The starting design is a nanobody directed at a putative bacterial pterin-4-alpha-carbinolamine dehydratase. Residues are numbered sequentially along each chain, with no antibody numbering scheme.

Target: MGTLDHLKCEACSVNAHRLSADEIASLMPDVPHWELIEDGTIQKLKRVFRTDNFIQSIALTNAIAEQAEKENHHPQLIVEYSSVTVIWWTHKIHGLHKNDFIMAYHTSTLYANMAG

Starting nanobody: QVQLQESGGGLVQPGGSLRLSCIASGRTDSIATMGWFRQVPGKERTFVSGINLEADATYYVNSVKGRFTISRDRAKNTVYLQMNSLKPEDTAVYYCAASILLIEPKYWGQGTQVTVSS

The two are predicted to dock like this:
Amino acid sequence: MGTLDHLKCEACSVNAHRLSADEIASLMPDVPHWELIEDGTIQKLKRVFRTDNFIQSIALTNAIAEQAEKENHHPQLIVEYSSVTVIWWTHKIHGLHKNDFIMAYHTSTLYANMAG
Amino acid sequence: QVQLQESGGGLVQPGGSLRLSCIASGRTDSIATMGWFRQVPGKERTFVSGINLEADATYYVNSVKGRFTISRDRAKNTVYLQMNSLKPEDTAVYYCAASILLIEPKYWGQGTQVTVSS
Repeated sequence: MGTLDHLKCEACSVNAHRLSADEIASLMPDVPHWELIEDGTIQKLKRVFRTDNFIQSIALTNAIAEQAEKENHHPQLIVEYSSVTVIWWTHKIHGLHKNDFIMAYHTSTLYANMAG
Repeated sequence: QVQLQESGGGLVQPGGSLRLSCIASGRTDSIATMGWFRQVPGKERTFVSGINLEADATYYVNSVKGRFTISRDRAKNTVYLQMNSLKPEDTAVYYCAASILLIEPKYWGQGTQVTVSS
């Protein structure tokens, strides 16, 4: 178990703190290769993971799903034969929460372990 | 354990420039991110700029974009903050931070004072 295994999502209510632009900037160094996007007025974290074939795309998707159930925080997934697009945001607050960065970090780690 | 040592602070007039340095020593192979925070008396430390050391990706708060540049020298385990077009509101103690993740900064320097005043 590494020192980062303790990064767990916290319960999130409709009153949970939505991150400001400056707060988002402070967390972006932790999630390299993720893109900050806006979908309407909602800020989200997006990354496209390249895979070698559809079986690998499904395998990555299943690993992400397992982590999402464990943390009770769930992403949008777009699964294609040679890629998986993962998008994190917190629906209840219409934007980004610290949990989204924790999950983006875990998602990157899952991919690195699969590829390596 | 990692030790961080900042330098380069000082007194400068508005519009001036300073370059801060942060030298990391010790178990630096356990660090994946470094950044600069600043603190005004009576307020909490706030993020200024950060760098992911693996990707060399850099990030800034809006108030310093275009004026400050973070960079690093891998051989010297040193991170720099070039601060141009300084304004009085940039006056603060600047702290270097390092960690695996900046969401939980693990190591801090002692801080270096930057004062921007006529």

The nanobody sits over target residues D22 to P32. Its T33 in CDR1, and N52 and Y59 in CDR2, gather around target P29, while framework residues F47, V61 and N62 meet target D22, A25 and S26. CDR3 forms backbone hydrogen bonds to target D30 and lays nonpolar side chains against the neighboring helices. All structures and outcomes here are computed predictions, not measurements.

## Step 1: L102K

Binder L102 in CDR3 rests on target P29, and its backbone hydrogen-bonds to target D30. The L102K variant's affinity is estimated to be far lower than that of the current lead, the starting design.

The lysine touches target Y105 instead, and the hydrogen bond disappears, as does binder L101's contact with D30. A charge here probably unsettles the loop, even with an aspartate nearby.

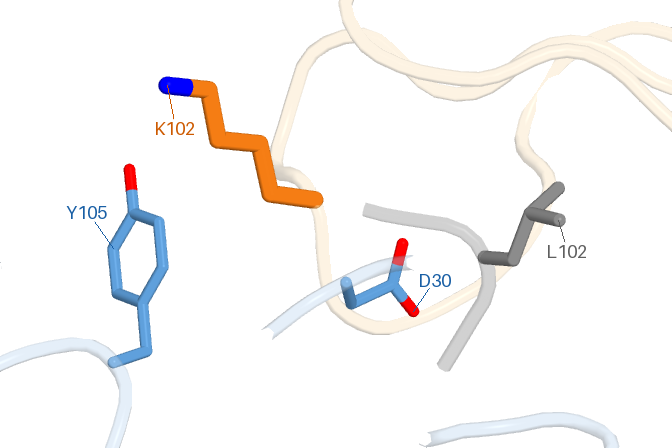
Binder L102K with target D30 and Y105; in close-ups, old side chains are gray, new ones orange and target residues blue. Dashes in these pictures mark polar contacts in a single prediction; a bond that most other predictions lack is treated as absent in the text.

## Step 2: N52R+Y59Q

In CDR2, binder N52 hydrogen-bonds to the backbone of target P29 and touches P32, while binder Y59 covers target M28 and P29. The pair is likely to be very detrimental to binding.

No reliable pose emerges. Arginine may be too long for the hydrogen bond, and glutamine offers less nonpolar surface than tyrosine; either could be responsible.

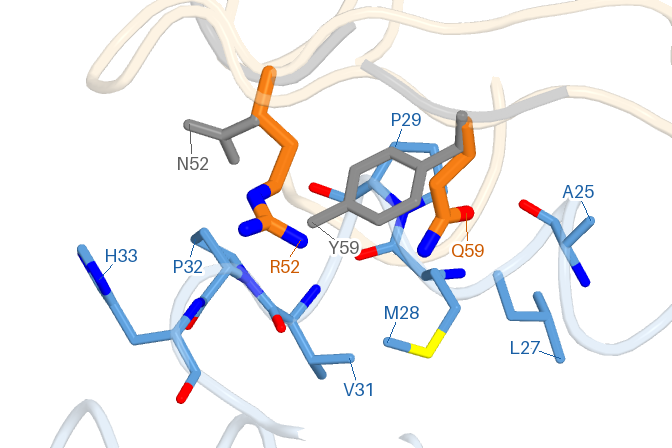
N52R+Y59Q laid onto the earlier pose, near target M28, P29 and P32.

## Step 3: Y59L+I100P

Binder Y59 lies on target M28 and P29, and binder I100 in CDR3 touches target L4. From what the model says, these replacements sharply diminish binding.

The nanobody's placement becomes uncertain. Leucine lacks the flat ring, and proline may constrain CDR3 awkwardly.

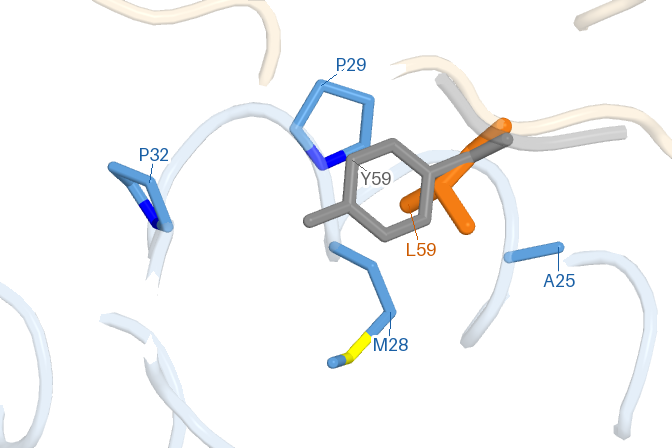
Y59L near target A25, M28, P29 and P32.

## Step 4: T33A+L101A

Binder T33 touches target P29, and binder L101 nestles among target L4, L7, D30 and Y105. For this variant, predicted affinity is much lower than the current lead's.

A33 has no consistent contact, and A101 keeps only target L4 and D30. Shortening both side chains probably leaves gaps.

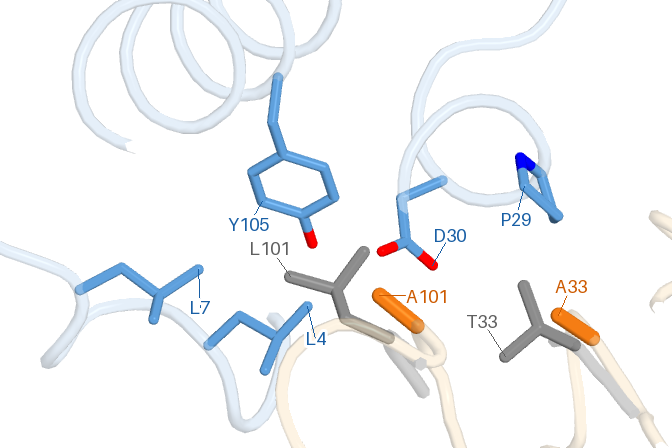
T33A+L101A with target L4, L7, P29, D30 and Y105.

## Step 5: N52L+L101E

Binder N52 supplies a hydrogen bond to target P29, and L101 fills the largely nonpolar patch by target L7 and Y105. The variant's affinity is estimated to fall far below the current lead's.

The model finds no dependable arrangement. Leucine's side chain cannot hydrogen-bond, and glutamate would bring negative charge beside target D30.

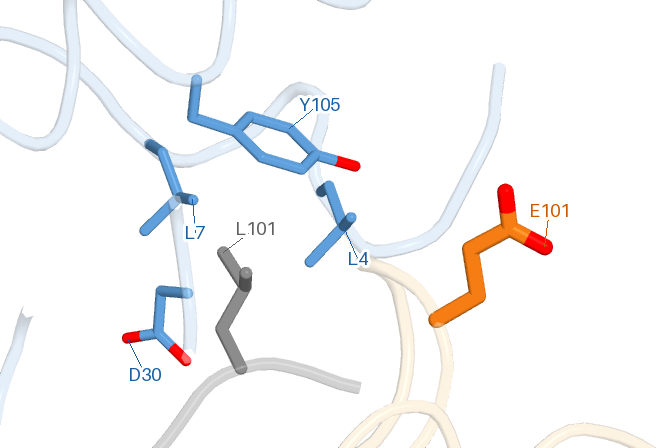
L101E laid onto the earlier pose, near target L4, L7, D30 and Y105.

## Step 6: T33W+I100R

Binder T33 and I100 touch target P29 and L4, respectively. Replacing them this way is likely to harm binding severely.

The pose is unresolved. Tryptophan may crowd the proline, and arginine may be ill suited to a leucine neighbor.

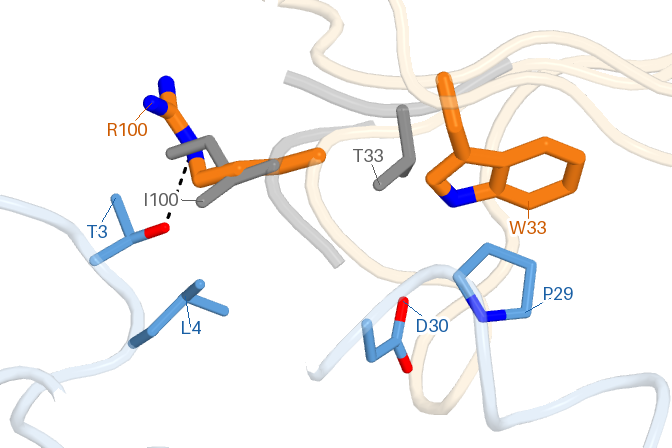
T33W+I100R near target T3, L4, P29 and D30.

## Step 7: T33D+N52F

Binder T33 and N52 both meet target P29, one by packing and one by hydrogen bonding. The model suggests that this pair greatly weakens binding.

No clear docking remains. Aspartate would put a charge against the proline ring, while phenylalanine adds bulk and removes a hydrogen-bond donor.

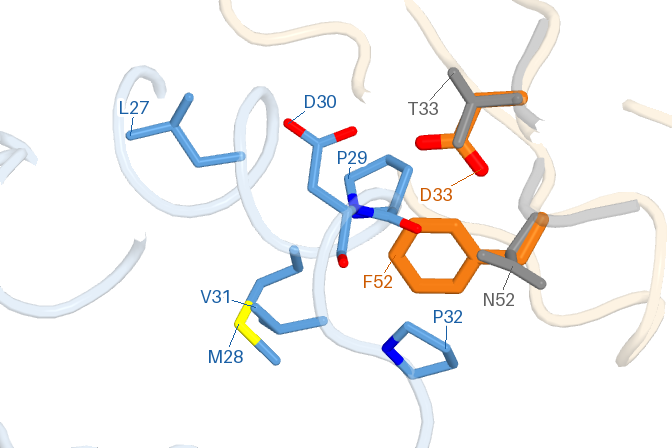
T33D+N52F laid onto the earlier pose, near target P29, D30 and P32.

## Step 8: G50Q

Binder G50 in CDR2 only grazes target P29. With G50Q, computed affinity is far lower than the current lead's.

The complex cannot be placed reliably. Glycine has no side chain, and its absence probably makes room for the target's proline.

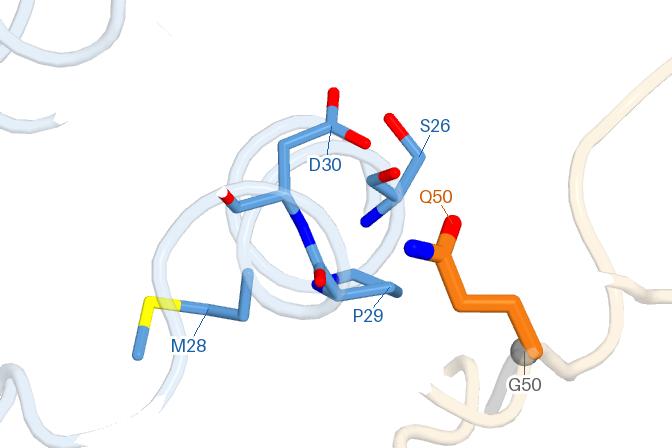
G50Q laid onto the earlier pose, near target S26, M28, P29 and D30.

## Step 9: T33V

Binder T33 leans against target P29. The T33V variant's affinity is estimated to be higher, and it becomes the current lead.

Valine keeps that contact, and binder A55 now touches target P32. A methyl in place of a hydroxyl preserves the branched shape and probably suits the nonpolar proline ring better.

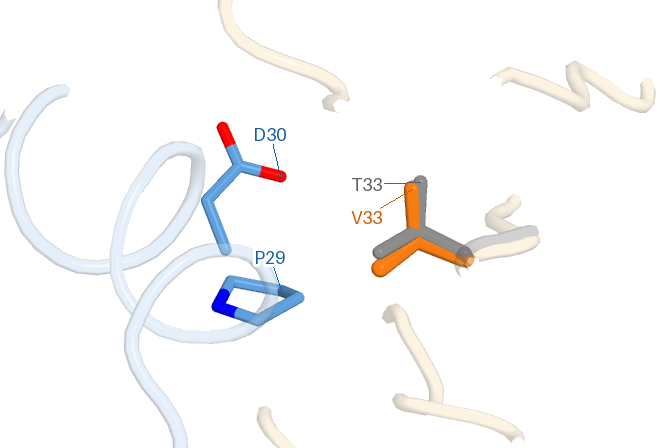
T33V with target P29 and D30.

## Step 10: D29S+E104L

Binder D29 in CDR1 has no regular target contact, while binder E104 in CDR3 touches and hydrogen-bonds to target H6. The pair is likely beneficial for binding and joins T33V in the current lead.

S29 also makes no lasting contact, L104 brushes target L4 and L7, and binder V61 leaves target D22. These contacts do not clearly explain the gain. Removing two negative charges may help near a target bearing D22 and D30, but neither replacement is tested alone.

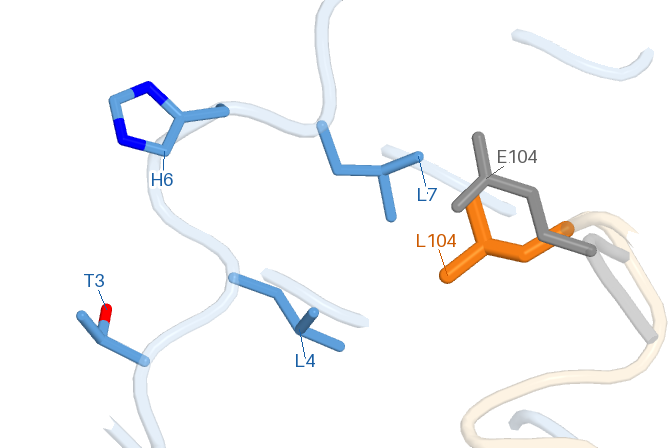
E104L with target T3, L4, H6 and L7.

## Step 11: A57S+I103F

Binder A57 in CDR2 skims target P32. Binder I103 in CDR3 sits against target L27, K98 and I102, with its backbone bonded to D30. According to the model, the pair strongly diminishes binding.

S57 still skims P32. F103 keeps the hydrogen bond and L27, but trades target K98 and I102 for L7 and D30. The ring may fit isoleucine's niche poorly, though the serine could contribute.

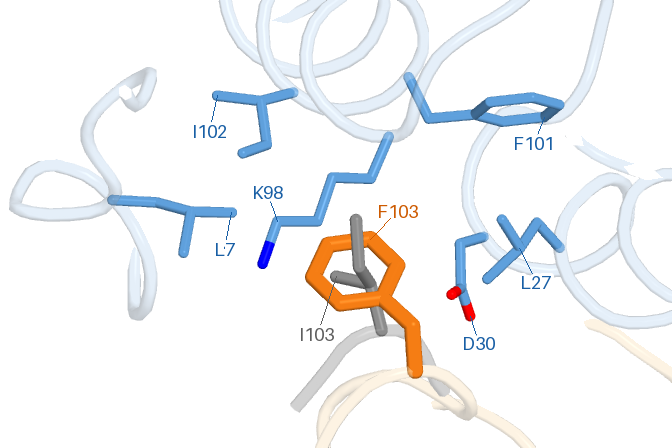
I103F with target L7, L27, D30, K98 and I102.

## Step 12: K106Y

Binder K106 in CDR3 has no persistent contact with the target. For K106Y, expected affinity is much lower than the current lead's.

Tyrosine makes none either, so the contacts leave this result unexplained.

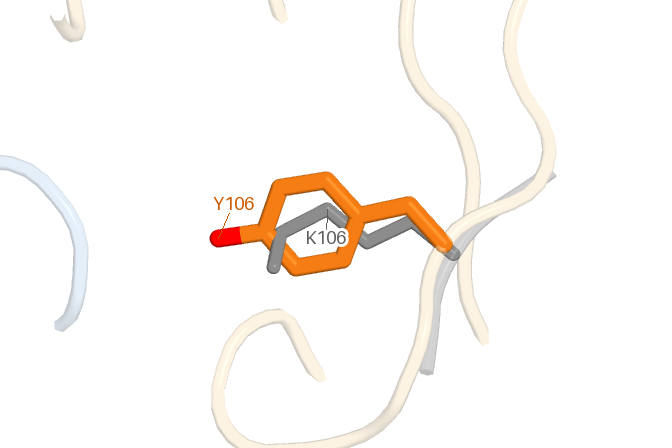
K106Y, with no target residue close enough to draw.

## Step 13: I100F+L102F

Binder I100 touches target L4, while L102 rests on target P29 and bonds through its backbone to D30. This variant's affinity is estimated to exceed the current lead's, so both replacements are carried forward.

F100 now meets target Y105. F102 keeps the hydrogen bond but no longer rests on P29, and binder framework residue F37 gains target S26. Aromatic packing and a small shift in seating may both help.

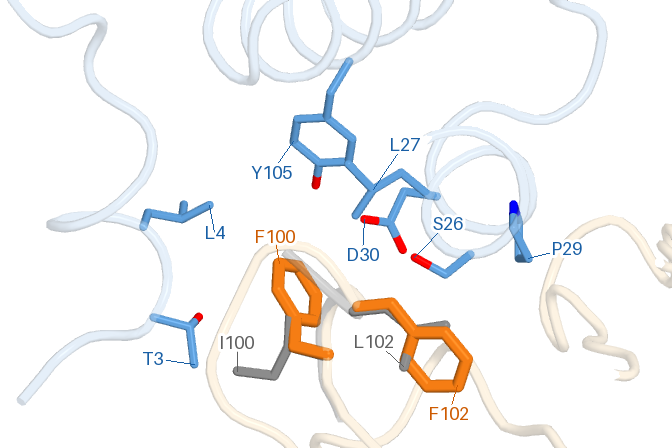
I100F+L102F with target L4, S26, P29, D30 and Y105.

## Step 14: Y59E+L101Y

Binder Y59 covers target M28 and P29, and L101 contacts target L7, D30 and Y105. Relative to the current lead, this pair is likely very damaging to binding.

The model settles on no trustworthy pose. Glutamate would bring charge to a nonpolar surface, and tyrosine may overfill the leucine's site.

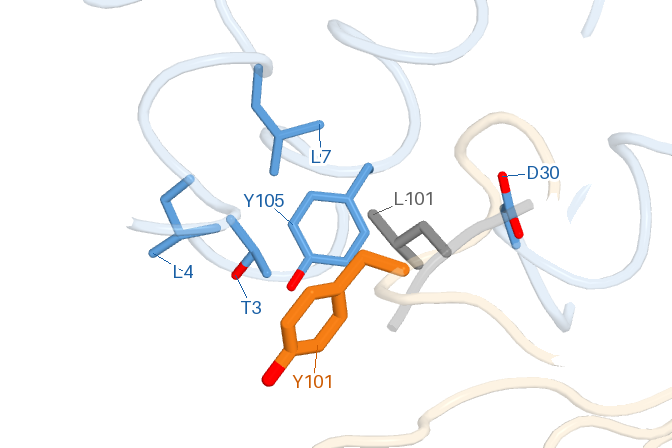
L101Y laid onto the earlier pose, near target L7, D30 and Y105.

## Step 15: G50I+Y59M

Binder G50 lightly contacts target P29, beside Y59 on target M28 and P29. The model indicates that these replacements reduce binding substantially.

The docking is again uncertain. Isoleucine may intrude on the proline's space as glutamine seemed to, although the tyrosine ring is lost too.

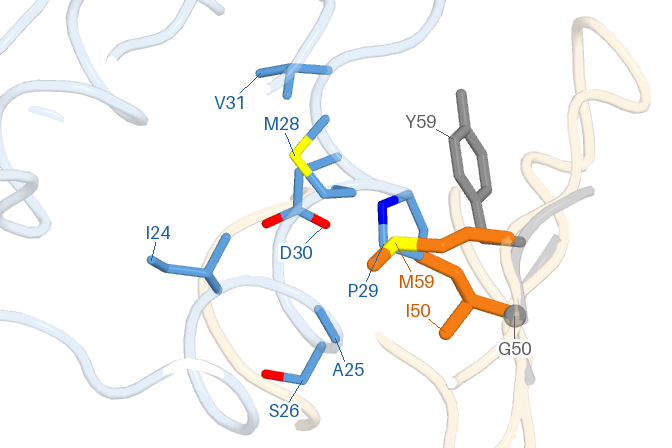
G50I+Y59M laid onto the earlier pose, near target S26, M28 and P29.

## Step 16: Y59M+F102L

Binder Y59 lies across target M28 and P29, and F102 bonds through its backbone to target D30. Here, predicted affinity is lower than the current lead's.

M59 retains both contacts and adds target A25. L102 keeps the hydrogen bond and regains P29, but binder F37 loses target S26. One or both rings probably fit better than their replacements. Methionine at 59 does allow a pose, which points to G50I as the main problem in step 15.

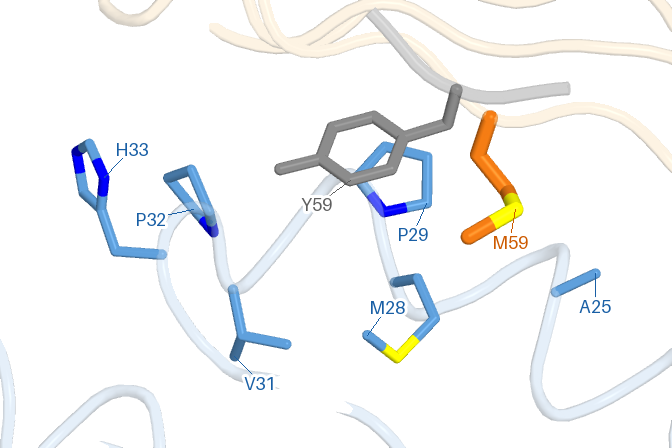
Y59M with target A25, M28 and P29.

## Step 17: Y59L+F102I

Again, binder Y59 starts against target M28 and P29, with F102 bonded to target D30. The variant's affinity is estimated to be far below the current lead's.

No convincing pose is found. Both variants carrying Y59L behave this way, suggesting that branched leucine adapts less well than flexible methionine, though it is never tried alone.

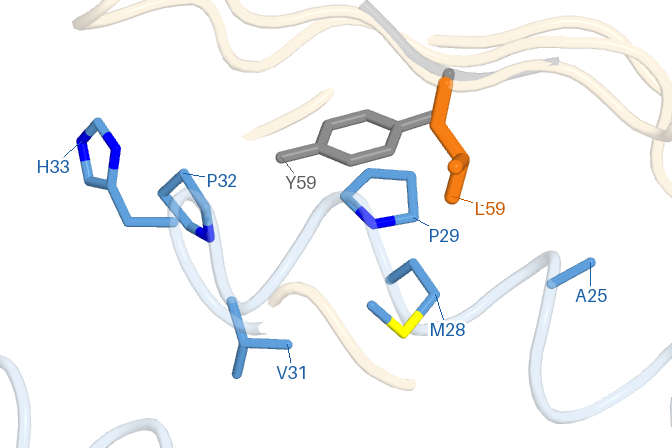
Y59L laid onto the earlier pose, near target A25, M28 and P29.

## Step 18: G50Y

Binder G50 sits at the edge of contact with target P29. G50Y is likely to be highly detrimental to binding.

The placement is unreliable. Polar, aliphatic and aromatic side chains here all accompany the same result, consistent with a lack of space.

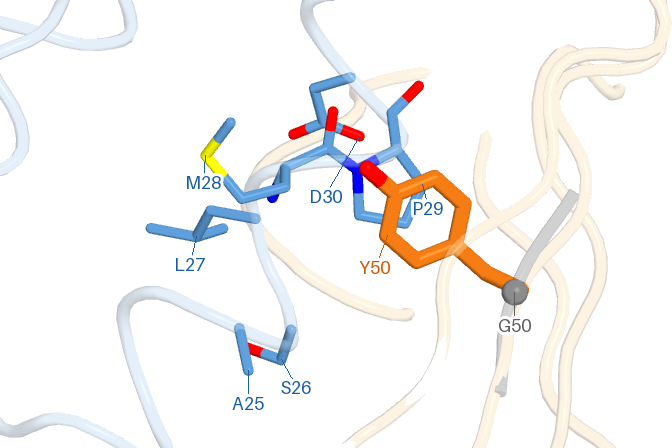
G50Y laid onto the earlier pose, near target S26, M28, P29 and D30.

## What the target favors

The best design comes from step 13 and carries D29S+T33V+I100F+L102F+E104L. It is predicted to bind far better than the start, with a confidently modelled interface.

Final nanobody: QVQLQESGGGLVQPGGSLRLSCIASGRTSSIAVMGWFRQVPGKERTFVSGINLEADATYYVNSVKGRFTISRDRAKNTVYLQMNSLKPEDTAVYYCAASFLFILPKYWGQGTQVTVSS

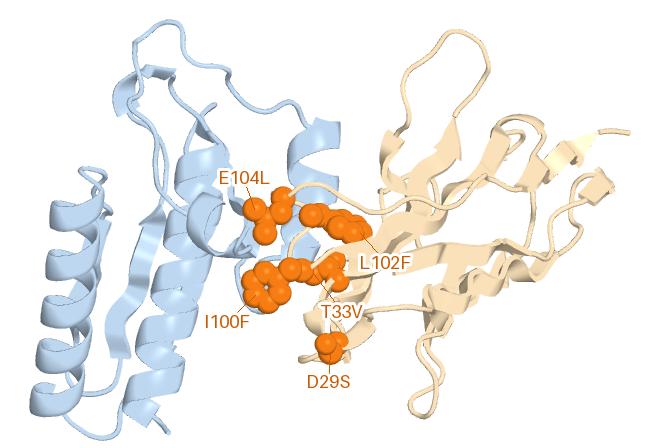
The final complex, with the target pale blue, the binder pale orange and side chains that differ from the start as orange spheres.

The predictions favor a close, mostly nonpolar fit around target P29: a small branched valine at binder position 33, glycine at 50, a hydrogen-bonding asparagine at 52 and tyrosine's ring at 59. Framework residues F37 and F47 extend this surface over target A25 and S26.

In CDR3, they favor keeping the backbone hydrogen bonds from binder positions 102 and 103 to target D30. Medium aliphatic side chains suit 101, against target L7 and Y105, and 103, against target L27, K98 and I102. Phenylalanines at binder 100 and 102 are favored as a pair, as are leucine at 104, near target T3 and H6, and serine at 29.

The predictions discourage bulk at binder 33 and 50, charge at the nonpolar contacts, and resizing L101 or I103, although much of that evidence comes from paired replacements. They also favor keeping binder K106, despite its lack of steady target contact.